Target, SCP2 domain-containing protein from an Actinomycetes bacterium: MKLLSDEWLAFVSEQAAALPRSEGASLVMQHVVSGSPSGKVQCWVELRDGELVDLAVGKRADATCTITWTYEDALAALRGADLDVAFMRGRLKLDGDYRSFMYDLRPVFASPEGQALLAAVRSVTED
Starting binder, a nanobody (VHH): QVQLVETGGGLVQAGGSLRLSCVASGGSFSIFAMGWFRQAPGKERDFVAGIFWESGRTYYQDSVKGRFTISRDNAKNTVYLQMNSLKPEDTAVYYCKAGIPYADRPRKLYEVWGRGTLVTVSS

Here is the predicted structure of the unmutated complex.
Amino acid sequence: MKLLSDEWLAFVSEQAAALPRSEGASLVMQHVVSGSPSGKVQCWVELRDGELVDLAVGKRADATCTITWTYEDALAALRGADLDVAFMRGRLKLDGDYRSFMYDLRPVFASPEGQALLAAVRSVTED
Amino acid sequence: QVQLVETGGGLVQAGGSLRLSCVASGGSFSIFAMGWFRQAPGKERDFVAGIFWESGRTYYQDSVKGRFTISRDNAKNTVYLQMNSLKPEDTAVYYCKAGIPYADRPRKLYEVWGRGTLVTVSS
Repeated sequence: MKLLSDEWLAFVSEQAAALPRSEGASLVMQHVVSGSPSGKVQCWVELRDGELVDLAVGKRADATCTITWTYEDALAALRGADLDVAFMRGRLKLDGDYRSFMYDLRPVFASPEGQALLAAVRSVTED
Repeated sequence: QVQLVETGGGLVQAGGSLRLSCVASGGSFSIFAMGWFRQAPGKERDFVAGIFWESGRTYYQDSVKGRFTISRDNAKNTVYLQMNSLKPEDTAVYYCKAGIPYADRPRKLYEVWGRGTLVTVSS
């Protein structure tokens, strides 16, 4: 599957059903991704206490945090690149509720279920 | 409005050490993160080291890891870069960057840059 394709997003949504509740991990993330095979791609993800509410291609007017990065950097993150390092290097730009993205999501991705999600998505994602 | 001022640059021989300082000032504010970047002549500005203010977690470019140490003084709103075992390829203008919460909306963040300090490492 190509990263951020409709097929890919459907797979992510399916895998995210296994994520545990994580109190306080609530946000609407707007991803702005440049340099994809299709140019600029936008998608959004809504979490409520660590659980996936919804995600889709496009813009979300009520997004609480906008994350801007390249397709290459998003692939690297999926392959295990540290998001804290990406932020420090200026590879990942944050606009809005940076604390929700950088701190509140950490328990979600650090959990066994979060790691299983990343591994499953990585296994089906084309380079 | 927050301002960043770098100091501590200068001329040093290869193998030597320098300590850079960056002071954040400008009324009442807090700091989310601070870091150092450098720009060598004819090159793009590149990440050197960063620190998250609350946790104290630090991150380094691979080429400086083990030689450079980033640290902070919370009371002085100051970040430091201790540079040891300097090499001619470390020659650059060093820039401080900070991520600063808005005072009236502390869940929102803006970035500010210093004007830079020149480091020259002679062979």

Both chains are numbered sequentially from the first residue shown, so the nanobody positions do not follow an antibody numbering scheme. Everything said here about structure or binding comes from computational prediction; none of it has been measured.

The site on the target combines a greasy surface with a charged rim. Target helices supply F87, M88, Y98, M102 and Y103, along with the charged residues D84, R89, R99 and R106. A neighbouring strand adds K93, L94 and D95, and a loop adds G96.

In the starting design, binder F32 (CDR1) lies against target F87, Y98, M102 and Y103. Binder F52 (CDR2) covers D84, F87, M88 and M102, while Y59 reaches D84, V85 and M88. Two CDR2 charges are paired: binder E54 with target R99, and binder R57 with target D84. In CDR3, binder L109 rests on F87 and Y98, R107 pairs with D97, E111 pairs with K93, and the backbone of P106 hydrogen-bonds to Y98. This design is the first incumbent.

**Variant 1: R105N**

The bottom line on R105N is that predicted binding is unaffected. Binder R105, in CDR3, has no steady partner on the target, and N105 finds none either. The model also loses the salt bridge between binder R57 and target D84, away from the edit. Exchanging one unengaged side chain for another plausibly changes little, although the contacts do not show why losing the R57 pair carries no visible cost. The starting design remains the incumbent.

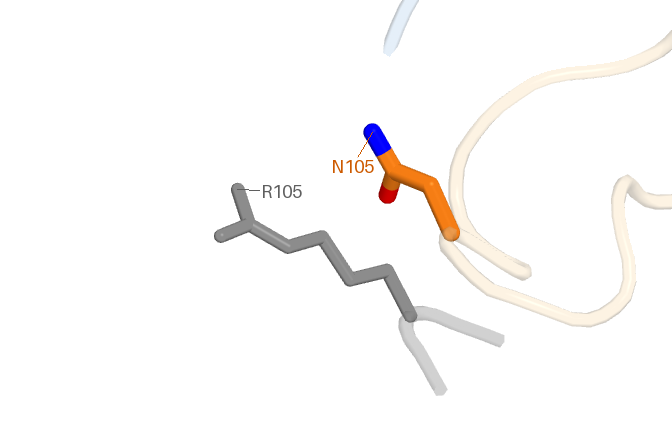
Close-up of R105N, with the old side chain in gray and the new one in orange; no residue of the target, whose side chains are blue in these views, is close enough to be drawn. Throughout, dashed lines are the polar contacts of just the one model drawn; the text goes by what most predictions agree on, which may be fewer bonds.

**Variant 2: F32L/F52K/L109G**

With F32L/F52K/L109G, predicted binding weakens greatly. In the incumbent, these three binder residues cover much of the target's greasy surface: F32 and L109 both meet F87 and Y98, and F52 meets F87, M88 and M102. The variant's placement on the target is too uncertain for its new contacts to be read. A likely reason for the drop is the loss of hydrophobic bulk, since leucine is smaller than phenylalanine, lysine is charged and glycine has no side chain. The three edits are not separated, and none is kept.

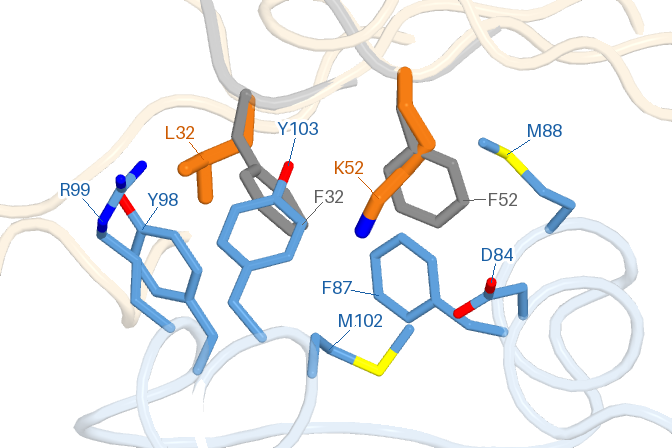
Close-up of F52K and F32L, with the variant laid onto the earlier design's pose, near target residues D84, F87, M88, Y98, R99, M102 and Y103.

**Variant 3: K108D**

On a first pass, K108D seems binding-neutral in the prediction. Binder K108, in CDR3, packs against target G96; D108 instead hydrogen-bonds to the backbone of G96. Meanwhile, the backbone hydrogen bond from binder P106 to target Y98 disappears. One polar contact appears as another goes, which may be why the reversal of charge makes so little difference. K108 stays in the incumbent.

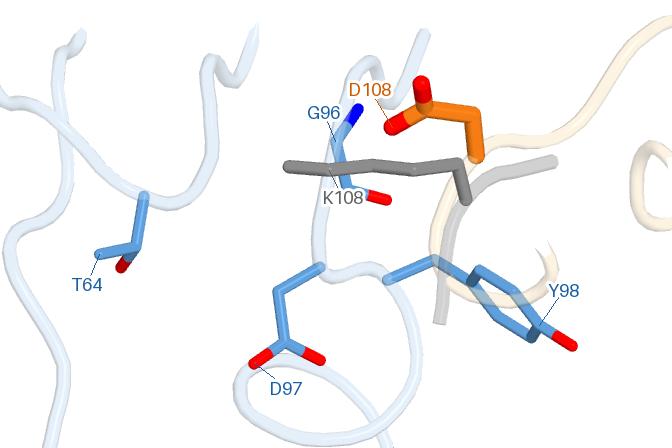
Close-up of K108D near target residues T64, G96, D97 and Y98.

**Variant 4: K108R**

K108R is likely a wash, by the same kind of prediction. The longer side chain leaves target G96 and forms a salt bridge with target D95, packing against it as well. The P106 backbone hydrogen bond to Y98 is again absent. Arginine and aspartate are a natural pair, yet the new bridge brings no predicted gain; perhaps the lost hydrogen bond offsets it. The incumbent is unchanged.

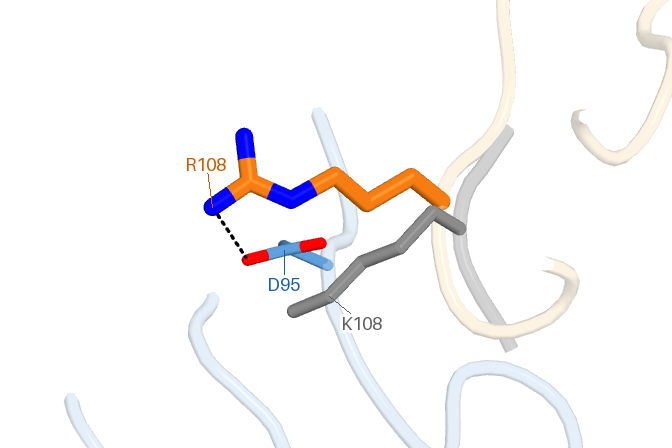
Close-up of K108R beside target residue D95, with the old binder laid onto the new pose.

**Variant 5: E54V**

The bottom line on E54V is poorer predicted binding. Binder E54, in CDR2, forms a salt bridge with target R99, whereas V54 makes no steady contact. The nearby pair between binder R57 and target D84 is lost too. Valine cannot answer the positive charge of R99, and that is the likeliest source of the decline. The R57 loss alone is a weaker explanation, because R105N shows the same loss without a predicted penalty. E54 is retained.

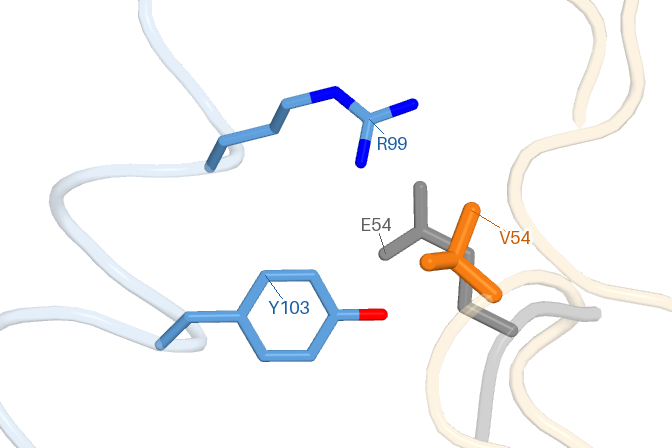
Close-up of E54V near target residues R99 and Y103.

**Variant 6: P106S**

With P106S, predicted binding holds steady. In the incumbent, the backbone of binder P106 hydrogen-bonds to target Y98. S106 keeps no steady contact, so the hydrogen bond is gone and the serine side chain puts nothing in its place. The inference is that this single bond contributes little to the prediction, in keeping with its absence from both K108D and K108R. The edit is not carried forward.

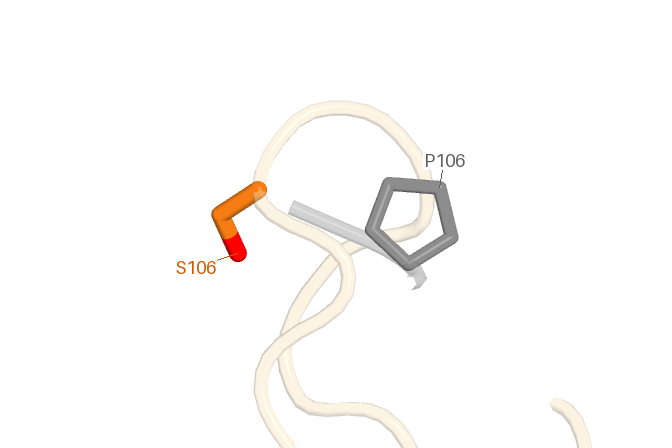
Close-up of P106S, with the old binder laid onto the new pose and no target residue close enough to be drawn.

**Variant 7: R107E**

R107E seems binding-neutral on a first pass through the predictions. Binder R107, in CDR3, packs on target D97 and pairs with its opposite charge. Glutamate gives up that salt bridge, but E107 packs on target G96 and forms a hydrogen bond with it, backbone to backbone. The new backbone contact may compensate for the lost charge pair. The incumbent keeps R107.

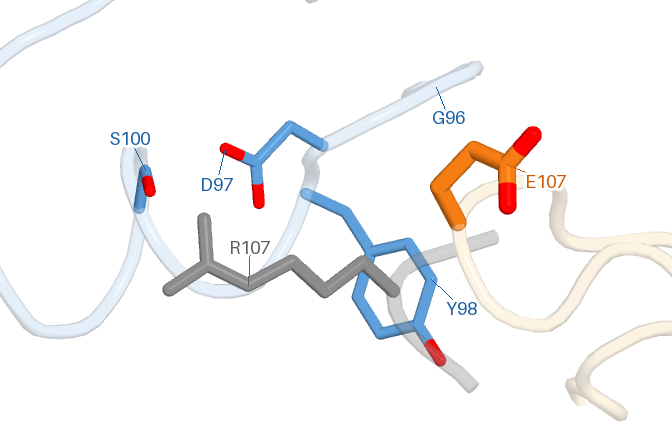
Close-up of R107E near target residues G96, D97, Y98 and S100.

**Variant 8: F52T/R107Y/L109Y**

F52T/R107Y/L109Y is likely a severe setback, as modelled. The edits replace the F52 contacts with target D84, F87, M88 and M102, the R107 pair with D97, and the L109 contacts with F87 and Y98. The predicted placement is again too unsure to say what T52, Y107 and Y109 touch. Threonine is much smaller than phenylalanine, so lost greasy cover at position 52 is a plausible contributor, but the shared result cannot be assigned to one edit. All three are dropped.

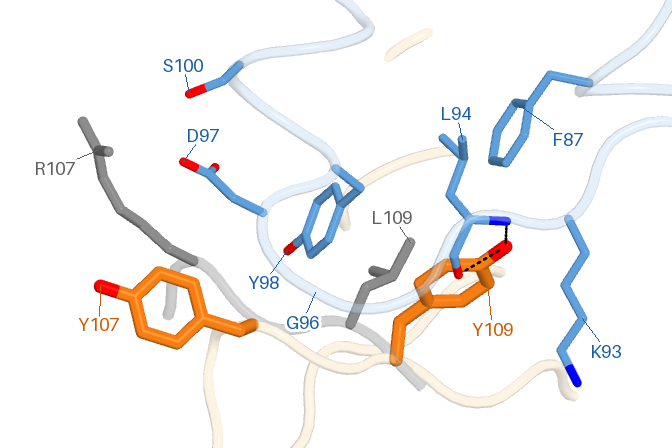
Close-up of R107Y and L109Y near target residues F87, K93, L94, G96, D97, Y98 and S100.

**Variant 9: F52Y**

The bottom line on F52Y is much improved predicted binding. Y52 still packs on target D84, F87 and M102, adds Y103, and hydrogen-bonds to D84. It gives up M88, which binder F37 now meets, while binder F47 gains V85 and E54 packs on R99. The cost is the hydrogen bond from binder Y59 to D84. Tyrosine keeps the aromatic ring and adds a polar group, which plausibly suits a spot where greasy residues adjoin an acid. F52Y is carried forward, and the incumbent now has Y52.

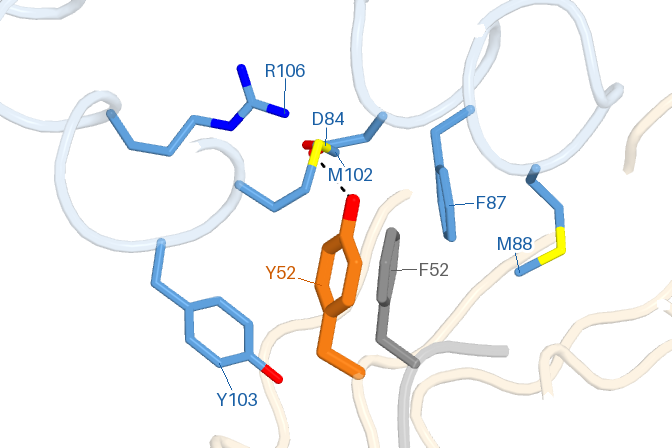
Close-up of F52Y near target residues D84, F87, M88, M102, Y103 and R106.

**Variant 10: R107G**

With R107G, predicted binding improves. In the Y52 incumbent, binder R107 no longer pairs with target D97; it packs on G96 and shares a backbone-to-backbone hydrogen bond with it. G107 keeps that hydrogen bond and loses only the packing. The arginine side chain therefore seems dispensable here, although the contacts do not explain why its removal should help. R107G joins F52Y in the incumbent.

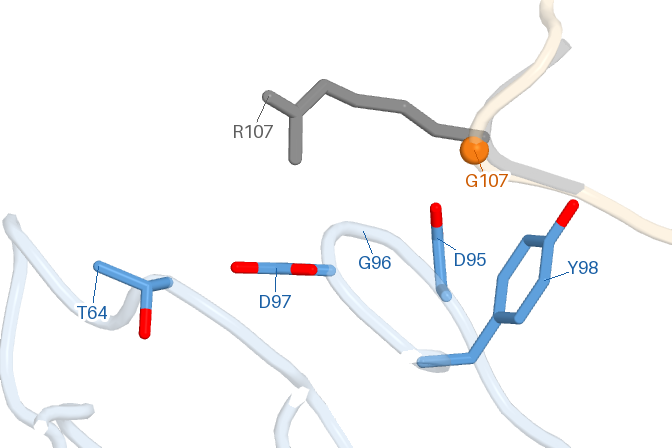
Close-up of R107G near target residues T64, D95, G96, D97 and Y98.

**Variant 11: M34N/G107V/L109F**

A first pass on M34N/G107V/L109F suggests that it hurts predicted binding badly. Several contacts actually grow: V107 keeps the backbone hydrogen bond to target G96 and packs on G96 and Y98, while F109 adds L94 to F87 and Y98. N34, like M34, only grazes M88. Against this, binder R57 loses its hydrogen bond to the backbone of M102, and P106 loses its backbone bond to Y98. Extra bulk in CDR3 may disturb the fit elsewhere, but the edits are not tested apart. The incumbent stands.

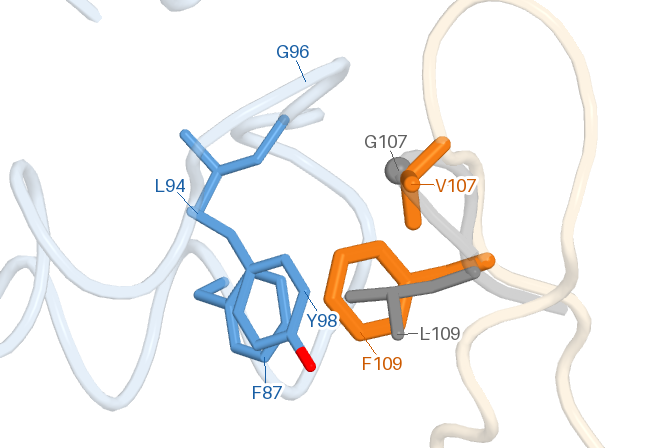
Close-up of G107V and L109F near target residues F87, L94, G96 and Y98.

**Variant 12: K108L**

K108L is likely a wash in predicted binding. Binder K108 now packs on target D95, and L108 packs on the same residue. Leucine cannot offer the acid an opposite charge, but the incumbent shows no salt bridge here to lose, which may explain the small effect. K108 remains in place.

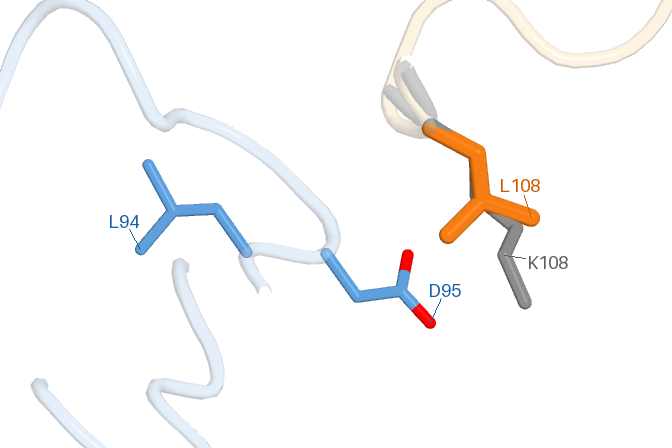
Close-up of K108L near target residues L94 and D95.

**Variant 13: G35D/Y52F/S55R**

The bottom line on G35D/Y52F/S55R is far poorer predicted binding. D35 packs on target M88, which G35 scarcely reaches, and R55 packs on Y103. F52 keeps the tyrosine's packing and adds M88, but loses the hydrogen bond to D84. Elsewhere, F37 gives up M88 and R57 gives up its hydrogen bond to the backbone of M102. An aspartate set against a greasy methionine is a plausible liability, though the combination does not isolate it. None of the edits is adopted.

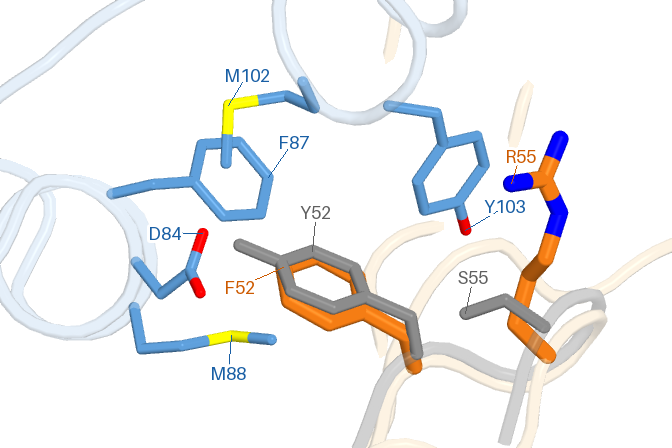
Close-up of Y52F and S55R near target residues D84, F87, M88, M102 and Y103.

**Variant 14: L109P**

With L109P, predicted binding weakens. Binder L109 packs on target F87 and Y98; P109 packs on K93 instead, and the whole binder shifts. The shift brings P101 onto Y98 and gives Y102 a backbone-to-backbone hydrogen bond with L94, but F47 loses M88 and R89, and Y52 loses F87. Leucine's flexible, greasy side chain probably suits the F87 and Y98 surface better than proline does. L109 is kept.

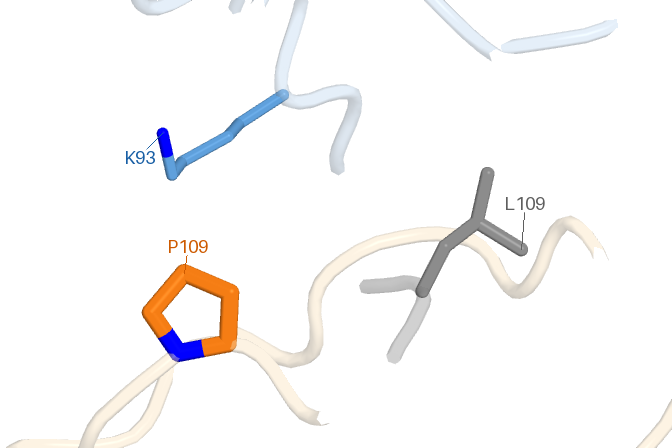
Close-up of L109P beside target residue K93, with the old binder laid onto the new pose.

**Variant 15: R57A**

R57A seems, on a first pass, to hurt predicted binding severely. Binder R57 forms a salt bridge with target D84, hydrogen-bonds to the backbone of M102 and packs on R106, despite the like charge there. A57 makes no steady contact. Y59 regains a hydrogen bond to D84 and Y52 reaches M88, but E54 loses both its packing on R99 and a hydrogen bond to Y103. Alanine has neither the charge nor the reach to replace arginine, which plausibly accounts for much of the drop. R57 remains.

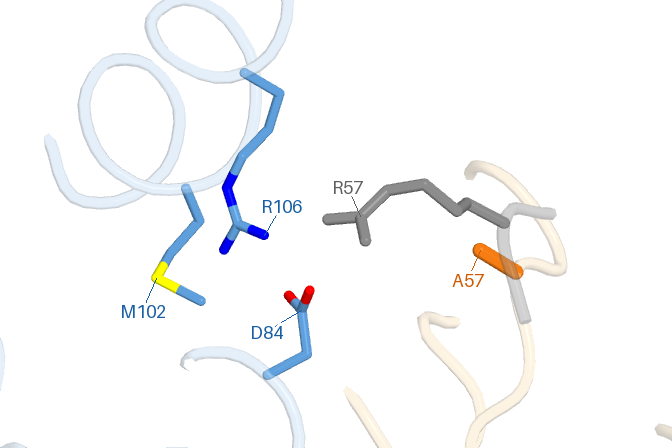
Close-up of R57A near target residues D84, M102 and R106.

**Variant 16: Y59V/P101S/L109V**

Y59V/P101S/L109V is likely a major setback, again by prediction. V59 still packs on target D84 and V85 but loses M88; V109 holds Y98 but loses F87; S101, like P101, barely meets Y98. The hydrogen bonds from E54 to Y103 and from R57 to the backbone of M102 also vanish. Smaller side chains at 59 and 109 probably leave greasy surface less well covered, though their shares cannot be separated. The incumbent does not change.

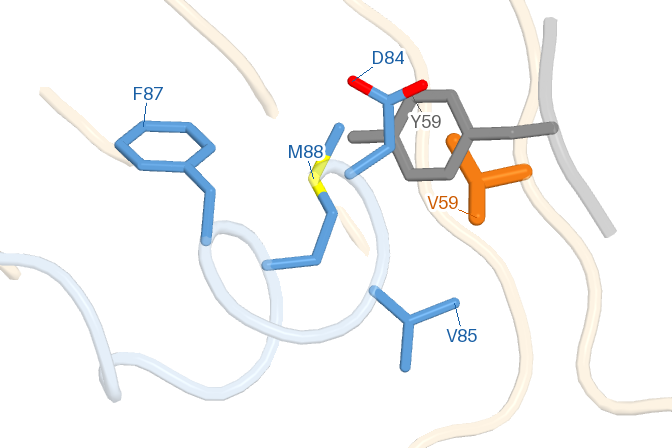
Close-up of Y59V near target residues D84, V85, F87 and M88.

**Variant 17: Y52F/G99V/K108L**

The bottom line on Y52F/G99V/K108L is improved predicted binding. F52 loses the hydrogen bond to target D84 but keeps its packing on D84, F87, M102 and Y103. V99 gains contact with F87, where G99 had none, and L108 only grazes D95. Binder E54 and S55 both now pack on Y103. Added greasy contact at F87 is a plausible benefit, but G99V is not tested alone; K108L alone is neutral in the earlier background. All three edits enter the incumbent.

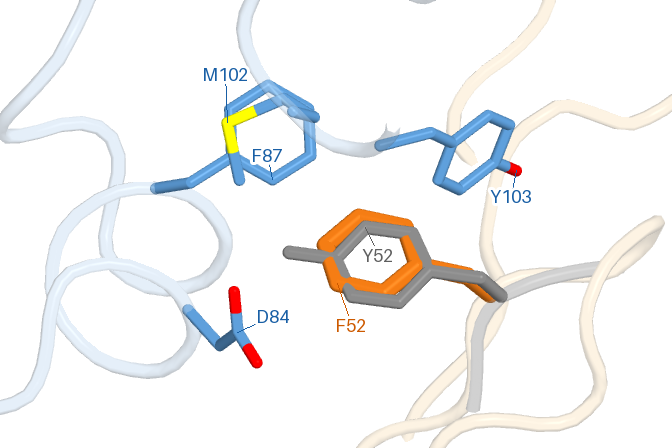
Close-up of Y52F near target residues D84, F87, M102 and Y103.

**The final design**

This last incumbent is the best design overall, with predicted binding far better than that of the start. It differs from the starting sequence by G99V, R107G and K108L; position 52 has returned to phenylalanine.

Final binder: QVQLVETGGGLVQAGGSLRLSCVASGGSFSIFAMGWFRQAPGKERDFVAGIFWESGRTYYQDSVKGRFTISRDNAKNTVYLQMNSLKPEDTAVYYCKAVIPYADRPGLLYEVWGRGTLVTVSS

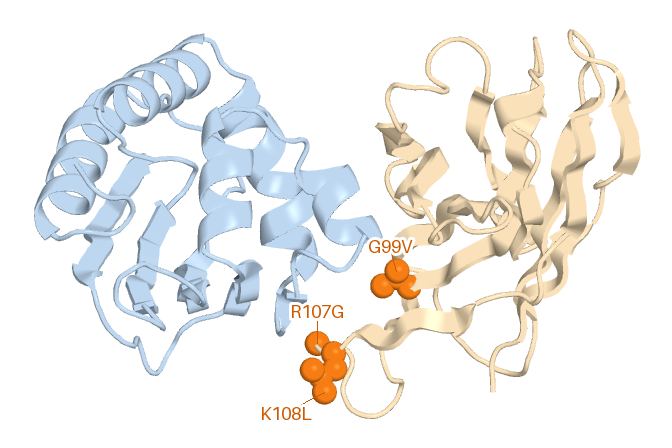
The whole final complex, with the target in pale blue, the binder in pale orange, and the side chains that differ from the start shown as orange spheres.

**What this target wants from a binder**

The predictions favor greasy cover over target F87, Y98, M102 and Y103, framed by well-placed charges. Position 52 needs an aromatic side chain: tyrosine is clearly favored over phenylalanine in the starting background, yet phenylalanine also serves in the final combination. The lysine and threonine versions fare badly, though only alongside other edits. Leucine is the best-supported choice at 109. Proline alone is worse there, while glycine, tyrosine, phenylalanine and valine all appear in losing combinations. F32 and Y59 also cover the greasy surface, but their replacements are never tested alone.

Among the charges, R57 is the clearest requirement, facing target D84 and the backbone of M102. E54 should stay acidic to answer R99.

CDR3 near target D95 and G96 is more tolerant. Position 108 accepts lysine, aspartate, arginine or leucine with little predicted change, and P106 can become serine. At 107, glycine is favored over arginine, with the backbone bond to G96 retained. Valine at 99 is promising but unproven on its own.

The main things to avoid are removing the charges at 54 or 57 and cutting back the greasy contacts at 52 and 109. Added contacts are not a sufficient guide: M34N/G107V/L109F and G35D/Y52F/S55R both gain some and still fare far worse in the predictions.